Mutating a minibinder against a bacterial DUF2249 domain-containing protein

Target sequence: MMTETVLDLRATPPQERHPTVFGTFDHLKAGESFTLVNDHDPMPLHLQFDMNRTGTFEWLTLEKGPEVWRVRVSKVEGSGNCCGGCGG

Starting binder: PLPEEDRKAGLAIFDRVAAKYGNRHEKFKRYLREYLERAMELSPRLEGHRRSFKHFEEDFPFKLFPEQKRMFDELRREVLAYMEKNVEPRLNQ

A model of the two together, with the target as the first chain:
């Protein structure tokens, strides 16, 4: 049985939110994801992903508040030339 | 959500503040503008917008980005002043 990783930032102190989110992302394998849960719009985190991790992630908003924001953050292939020669 | 006239005023404030920085910080400007639009859609209230700005400030590392901090601070100040003077009185009547 598989469970999805969920980062609930509502219980995370503000100073720990950035390390928790990016630490989790950096440990993902290509194709893996986690769901971020917040009590406010996580757009500043989205901006930081776009500034600091450009081209490595997908950002899919699952719920837009006003009480709860849920976003699935996924790690994508960075270069894209892996197994194309192996199996096309 | 904030009425259309007040949303236009808020975005006009953004455009004026952002224009002071020419073509610099394009990505930051795009995200901040969208963030303001979403904040205006979430709540018509001054306190709601104050909270939205506070959340952005807490989540973005402005210590590393002094021009963006100046832009953000000016935007916050002018939008909140607009709402305090032009929106909150209407909603409190």
């Amino acid at each position: 049985m598989m469970t999805e990783t969920v980062l609930d930032l509502r219980a995370t102190p503000p100073q720990e939110r950035h390390p928790t989110v990016f630490g989790t992302f950096d440990h993902l394998k290509a194709g893996e994801s986690f769901t971020l849960v917040n009590d406010h719009d996580p757009m500043p985190l989205h901006l930081q992903f776009d500034m600091n991790r450009t081209g490595t992630f997908e950002w899919l908003t699952l719920e837009k508040g006003p009480e709860v924001w849920r976003v699935r953050v996924s790690k994508v292939e960075g270069s894209g030339n892996c197994c194309g020669g192996c199996g096309g | 959500p904030l009425p259309e006239e007040d949303r236009k005023a808020g975005l006009a404030i953004f455009d004026r503040v952002a224009a002071k920085y020419g073509n610099r910080h394009e990505k930051f400007k795009r995200y901040l503008r969208e963030y303001l639009e979403r904040a205006m859609e979430l709540s018509p209230r001054l306190e709601g917008h104050r909270r939205s700005f506070k959340h952005f400030e807490e989540d973005f590392p402005f210590k590393l980005f002094p021009e963006q901090k100046r832009m953000f601070d000016e935007l916050r100040r002018e939008v909140l002043a607009y709402m305090e003077k032009n929106v909150e009185p209407r909603l409190n009547q």

All structures and binding outcomes here were computed, and none was measured.

1. Tyr31→His + Tyr35→His was predicted to be very detrimental to binding relative to the parent sequence, the best design so far. Both tyrosines sat on binder helix 2. Tyr31 lay against target Met43, His46, Leu47 and Asp50, hydrogen-bonding to the last, while Tyr35 covered target Asp41, Met43 and Pro44. The candidate could not be placed reliably, perhaps because two smaller, more polar rings covered this partly greasy surface poorly.

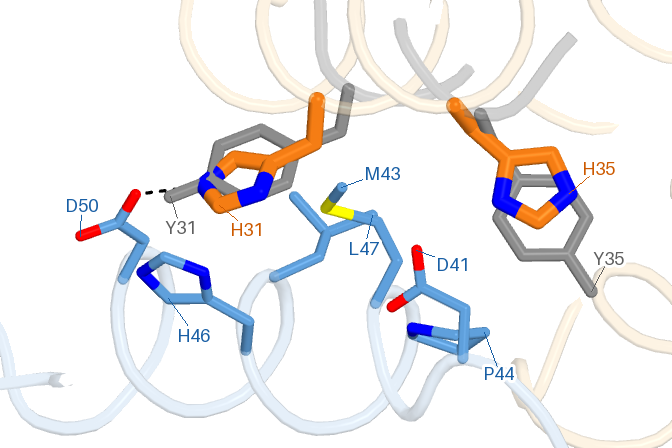
Tyr31→His + Tyr35→His near target Met43, Pro44, Leu47 and Asp50, with old side chains gray, new ones orange and target residues blue. Throughout, dashed lines are the polar contacts of just the one model drawn; the text follows the consensus of the predictions, so the two can differ.

2. Relative to the parent sequence, Tyr35→Glu + Phe65→Met was expected to bind far worse. No dependable complex emerged. Glutamate would have replaced a ring with a negative charge beside target Asp41, and methionine removed the loop aromatic that had met target Met51. Either could have been responsible.

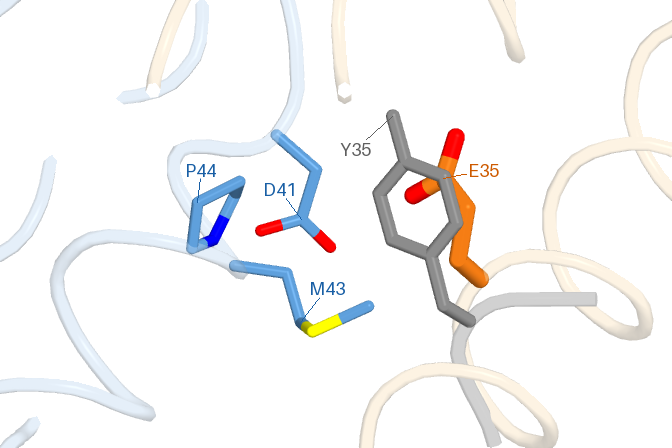
Tyr35→Glu beside target Asp41, Met43 and Pro44.

3. Swapped into the parent sequence, Tyr31→Ser + Glu34→Arg impaired predicted binding. Arg34 touched target Met43 as the glutamate had, but Ser31 reached only target Leu47. Target Asp50 lost its hydrogen bond from position 31 and its salt bridges to binder Lys27 and Arg30, suggesting that serine was too short to support this cluster.

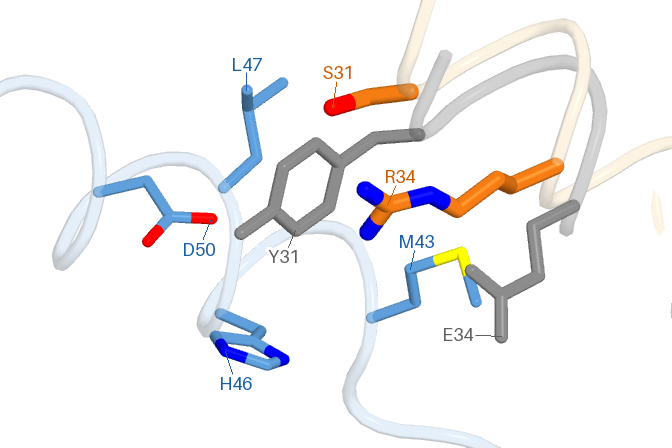
Tyr31→Ser + Glu34→Arg with target Met43, His46, Leu47 and Asp50.

4. Modelled binding after Arg38→Glu + Leu42→Met deteriorated. On helix 2, Arg38 had touched target Met43 and formed a salt bridge with target Asp41; glutamate put a like charge there, which presumably repelled it. Met42 met target Trp69 instead of Pro66. Binder Phe60 and Phe65 both left target Met51, with Phe60 picking up target Pro44.

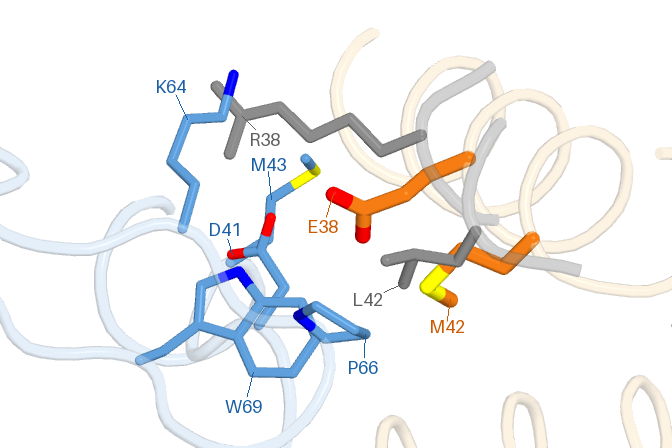
Arg38→Glu + Leu42→Met among target Asp41, Met43, Pro66 and Trp69.

5. With Phe28→Leu + Arg38→Tyr in place, the binder was predicted to fall far below the parent sequence. Its position on the target became uncertain. Leucine offered less surface than Phe28 had to target Leu47, and tyrosine put a rigid ring where arginine had paired with target Asp41. The two effects could not be separated.

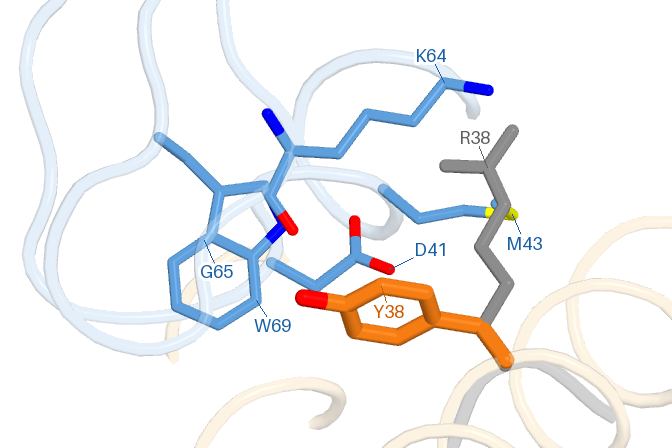
Arg38→Tyr laid onto the earlier design's pose, near target Asp41, Met43, Lys64 and Trp69.

6. Arg38→Gly + Pro61→Arg was expected to be detrimental to binding relative to the parent sequence. Gly38 made no lasting contact, and glycine tends to loosen a helix. In the binder's loop, Pro61 had rested on target Gln48, whereas arginine only grazed target Pro14 and Gln15. Binder Phe60 again gained target Pro44 while it and Phe65 lost target Met51.

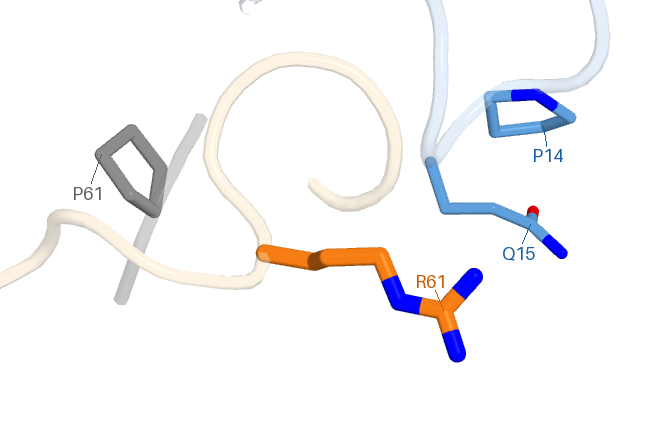
Pro61→Arg near target Pro14 and Gln15, with the old binder laid onto the new pose.

7. Relative to the parent sequence, Glu4→Pro + Arg38→Asn was predicted to bind better. Asn38 merely brushed target Asp41 and Met43, so the arginine's salt bridge was dispensable in this pairing. Position 4 stayed off the target, although proline can stabilize the start of a helix. The contacts did not explain the gain. This candidate became the parent sequence.

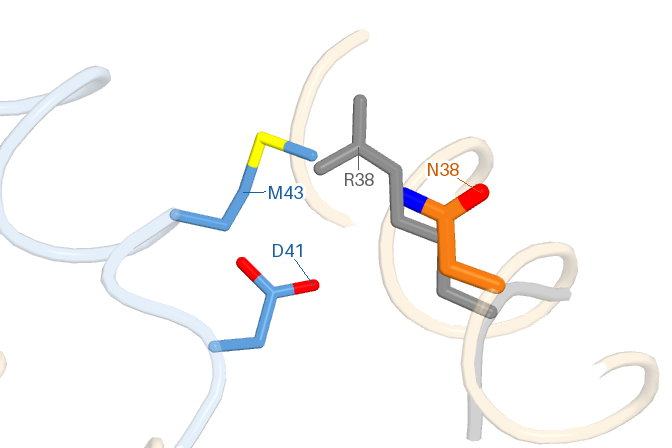
Arg38→Asn beside target Asp41 and Met43.

8. Introduced into the new parent sequence, Pro4→Glu + Leu42→Ala severely impaired predicted binding. No trustworthy arrangement was found. Leu42 had lain against target Pro66 and Trp69, a hydrophobic patch that alanine was probably too short to cover, but the loss of the binder's new proline may also have mattered.

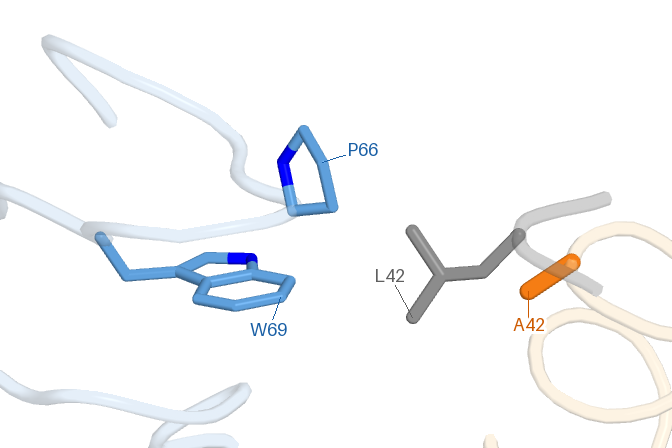
Leu42→Ala opposite target Pro66 and Trp69.

9. Computed binding after Glu34→Gly + Asp59→Tyr deteriorated sharply. The model could not settle on a complex. Asp59, on binder helix 3, had formed a salt bridge with target Arg17, a hydrogen bond to His40 and a backbone-mediated one to Gln48, and had touched Pro44. A bulky, neutral tyrosine seemed ill suited to that polar network. Gly34 also gave up the side chain that had met target Met43.

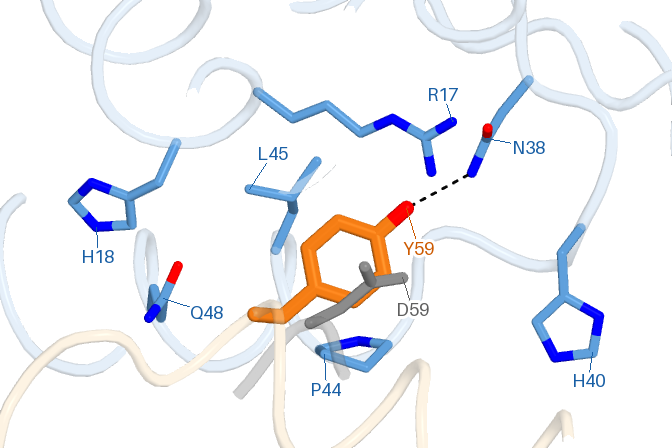
Asp59→Tyr among target Arg17, His40, Pro44 and Gln48.

10. Carrying Tyr31→His + Tyr35→His, the binder was predicted to underperform the current parent sequence badly. His31 kept the tyrosine's neighbors and its hydrogen bond to target Asp50, but not one to His46. His35 hydrogen-bonded to target Asp41 and lost Pro44. Binder Asn38 gained target Asp41 and Lys64 as hydrogen-bond partners and touched Trp69. However, binder Lys27 lost its salt bridge to target Asp50, Phe28 left target Leu47, and Leu42 left target Pro66. The new polar bonds apparently did not compensate.

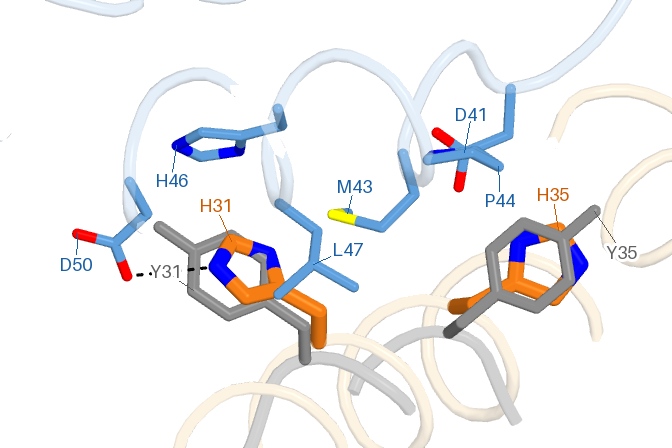
Tyr31→His + Tyr35→His with target Asp41, Met43, Pro44, His46 and Asp50.

11. Gly10→Ala + Glu58→Arg was predicted to be beneficial relative to the parent sequence. Neither original residue had held on to the target. Arg58 now reached from helix 3 to target Pro14, while Ala10 remained outside the interface, where it may have steadied helix 1. Either could account for the gain, and both were carried forward.

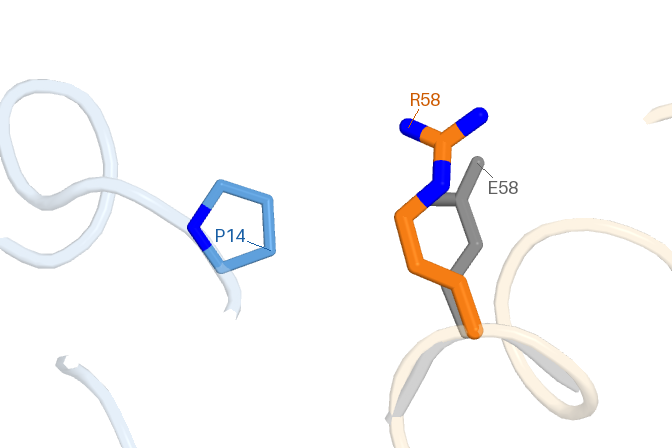
Glu58→Arg next to target Pro14.

12. Against this updated parent sequence, Tyr31→His + Tyr35→His was expected to bind much worse. The tyrosines had still covered the target from Asp41 to Asp50, and without them no reliable binding mode appeared. The mutations gained along the way had not made room for this pair.

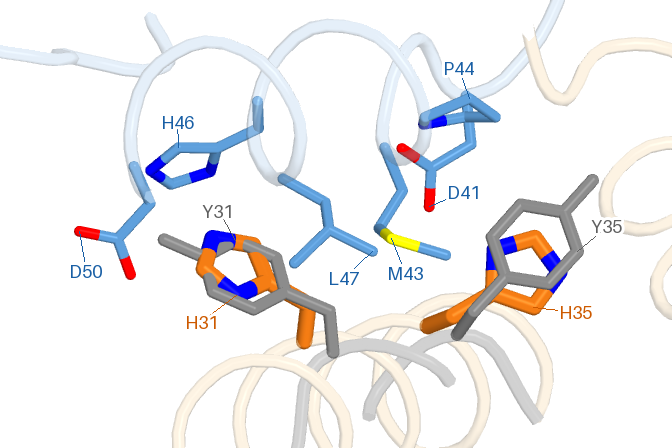
Tyr31→His + Tyr35→His facing target Asp41, Met43, Pro44, Leu47 and Asp50.

13. Swapped into the parent sequence, Ala19→Gly + Tyr31→His greatly weakened predicted binding. His31 preserved the tyrosine's contacts, but the binder shifted. Its Lys27 lost target Leu47 and the Asp50 salt bridge, and its Glu34 left target Met43. Meanwhile binder Phe56, Asp59 and Phe60 gained target Met43, Arg17 and Leu9, respectively. Position 19 was off the interface, so glycine may have acted by loosening helix 1.

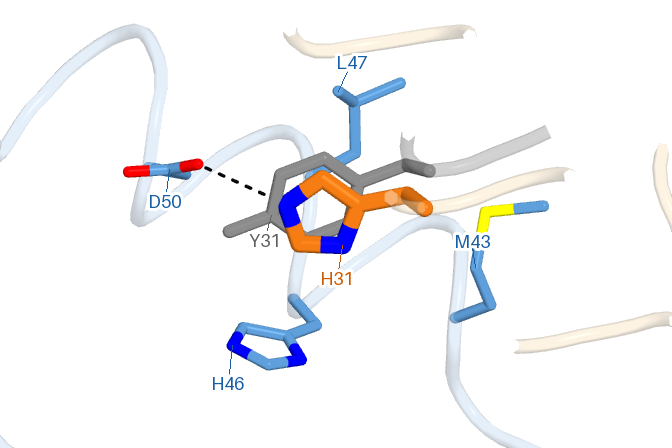
Tyr31→His amid target Met43, His46, Leu47 and Asp50.

14. Modelled binding after Lys8→Ala + Tyr31→His fell steeply. The candidate had no well-defined placement. Lys8, on helix 1, had made no persistent target contact, so the result could reflect the smaller ring at 31, an indirect effect on the binder's fold, or both.

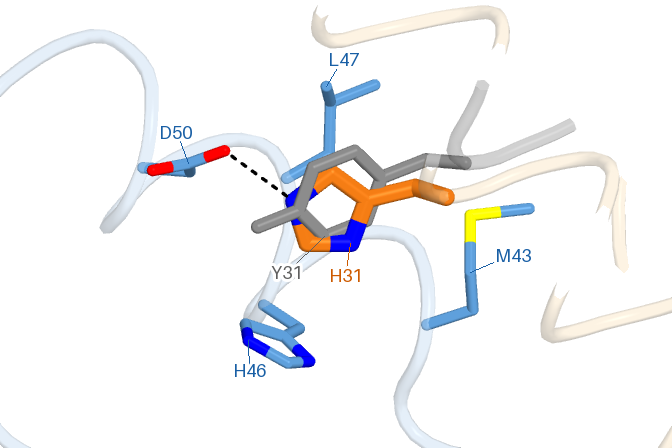
Tyr31→His near target Met43, His46, Leu47 and Asp50.

15. With Asn38→Arg + His55→Asn in place, the binder was expected to trail the parent sequence by a wide margin. The complex was again unresolved. Asn38 had lightly touched target Asp41, Met43 and Lys64, and binder His55 had leaned on target His40. Arginine had been accommodated in the starting design, which cast some suspicion on losing the His55 ring, though the arginine's charge might also have been unwelcome near target Lys64.

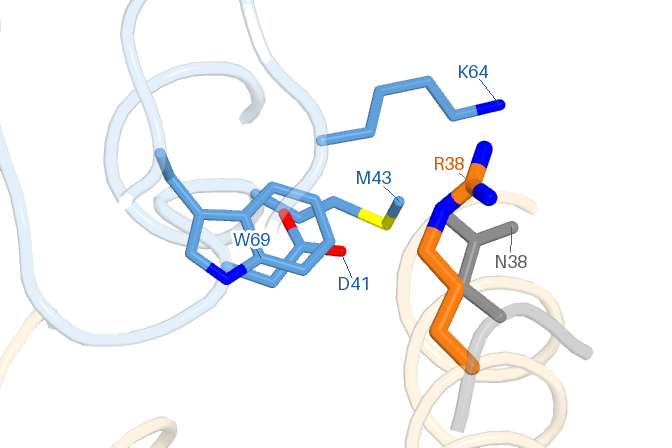
Asn38→Arg among target Asp41, Met43, Lys64 and Trp69.

16. Tyr31→His + Leu64→Asn was predicted to favor binding relative to the parent sequence. His31 retained target Met43, His46, Leu47 and the Asp50 hydrogen bond. Binder Lys27 exchanged its Leu47 contact and Asp50 salt bridge for a hydrogen bond to target Thr54, binder Asn38 bonded to target Lys64, and binder Tyr35 lost target Pro44. Loop position 64 stayed clear of the target, so asparagine may have helped through loop shape or by replacing an exposed hydrophobic group. Histidine at 31 evidently depended on its partner mutations. This candidate became the parent sequence.

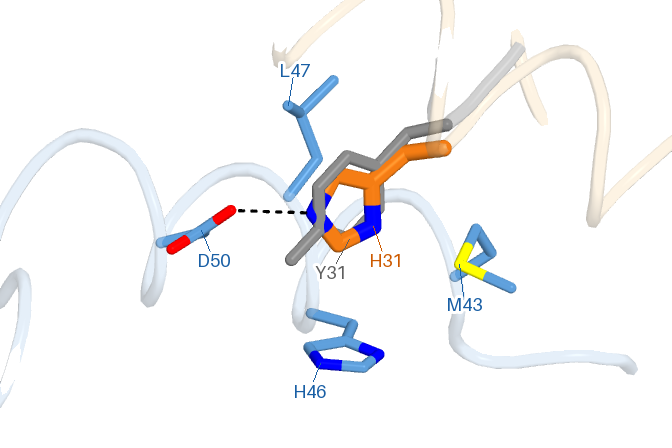
Tyr31→His against target Met43, His46, Leu47 and Asp50.

17. Relative to that parent sequence, Asn38→Gly + Phe56→Arg was predicted to bind far worse. No convincing complex formed in the model. Glycine removed a side chain that had hydrogen-bonded to target Asp41 and Lys64 and touched Trp69. Arginine put a charge where Phe56, on helix 3, had covered the nonpolar ring of target Pro44. Both were plausible liabilities.

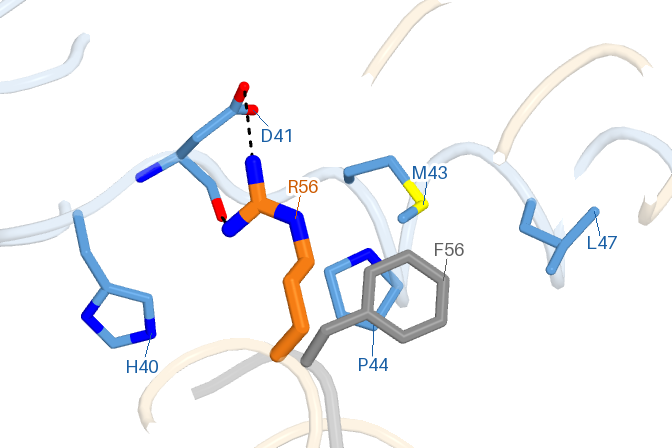
Phe56→Arg near target His40, Met43, Pro44 and Leu47.

The best design was candidate 16, carrying Glu4→Pro + Gly10→Ala + Tyr31→His + Arg38→Asn + Glu58→Arg + Leu64→Asn. It was predicted to bind far better than the starting binder, with a confidently modelled interface.

Final binder: PLPPEDRKAALAIFDRVAAKYGNRHEKFKRHLREYLENAMELSPRLEGHRRSFKHFERDFPFKNFPEQKRMFDELRREVLAYMEKNVEPRLNQ

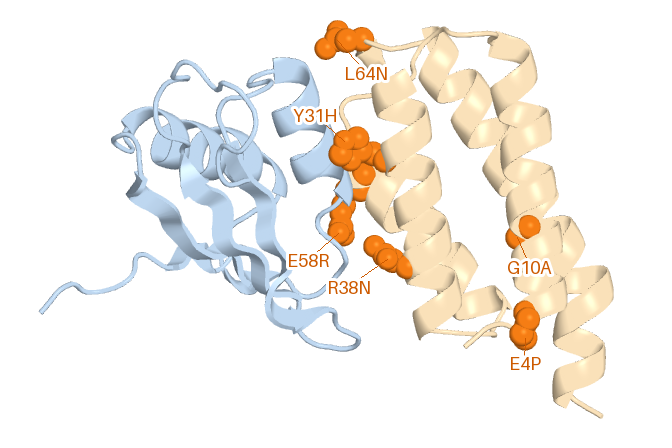
The final complex, with the target pale blue, the binder pale orange and side chains that differ from the start as orange spheres.

The predictions favored aromatic cover for the target's Met43, Pro44, Leu47 and Met51, supplied by binder Phe28, Tyr35, Phe56, Phe60 and Phe65. Position 31 suited a ring able to hydrogen-bond to target Asp50: tyrosine, or histidine when accompanied by Asn64. At the edges, binder Leu42 covered target Pro66 and Trp69, His55 met target His40, and Pro61 met target Gln48.

Around this core, the favored polar groups were binder Lys27 and Arg30 by target Asp50, a small neutral amide at 38 between target Asp41 and Lys64, and Asp59 by target His40 and Gln48. Arg58 was accepted, though it ended near the like charge of target Arg17.

Since mutations came in pairs, the warnings were inferences. The predictions argued against replacing Tyr35 with histidine or glutamate, putting acid beside target Asp41, shrinking positions 31 or 42 to serine or alanine, disturbing Phe56 or Asp59, and adding glycine to the binder's helices.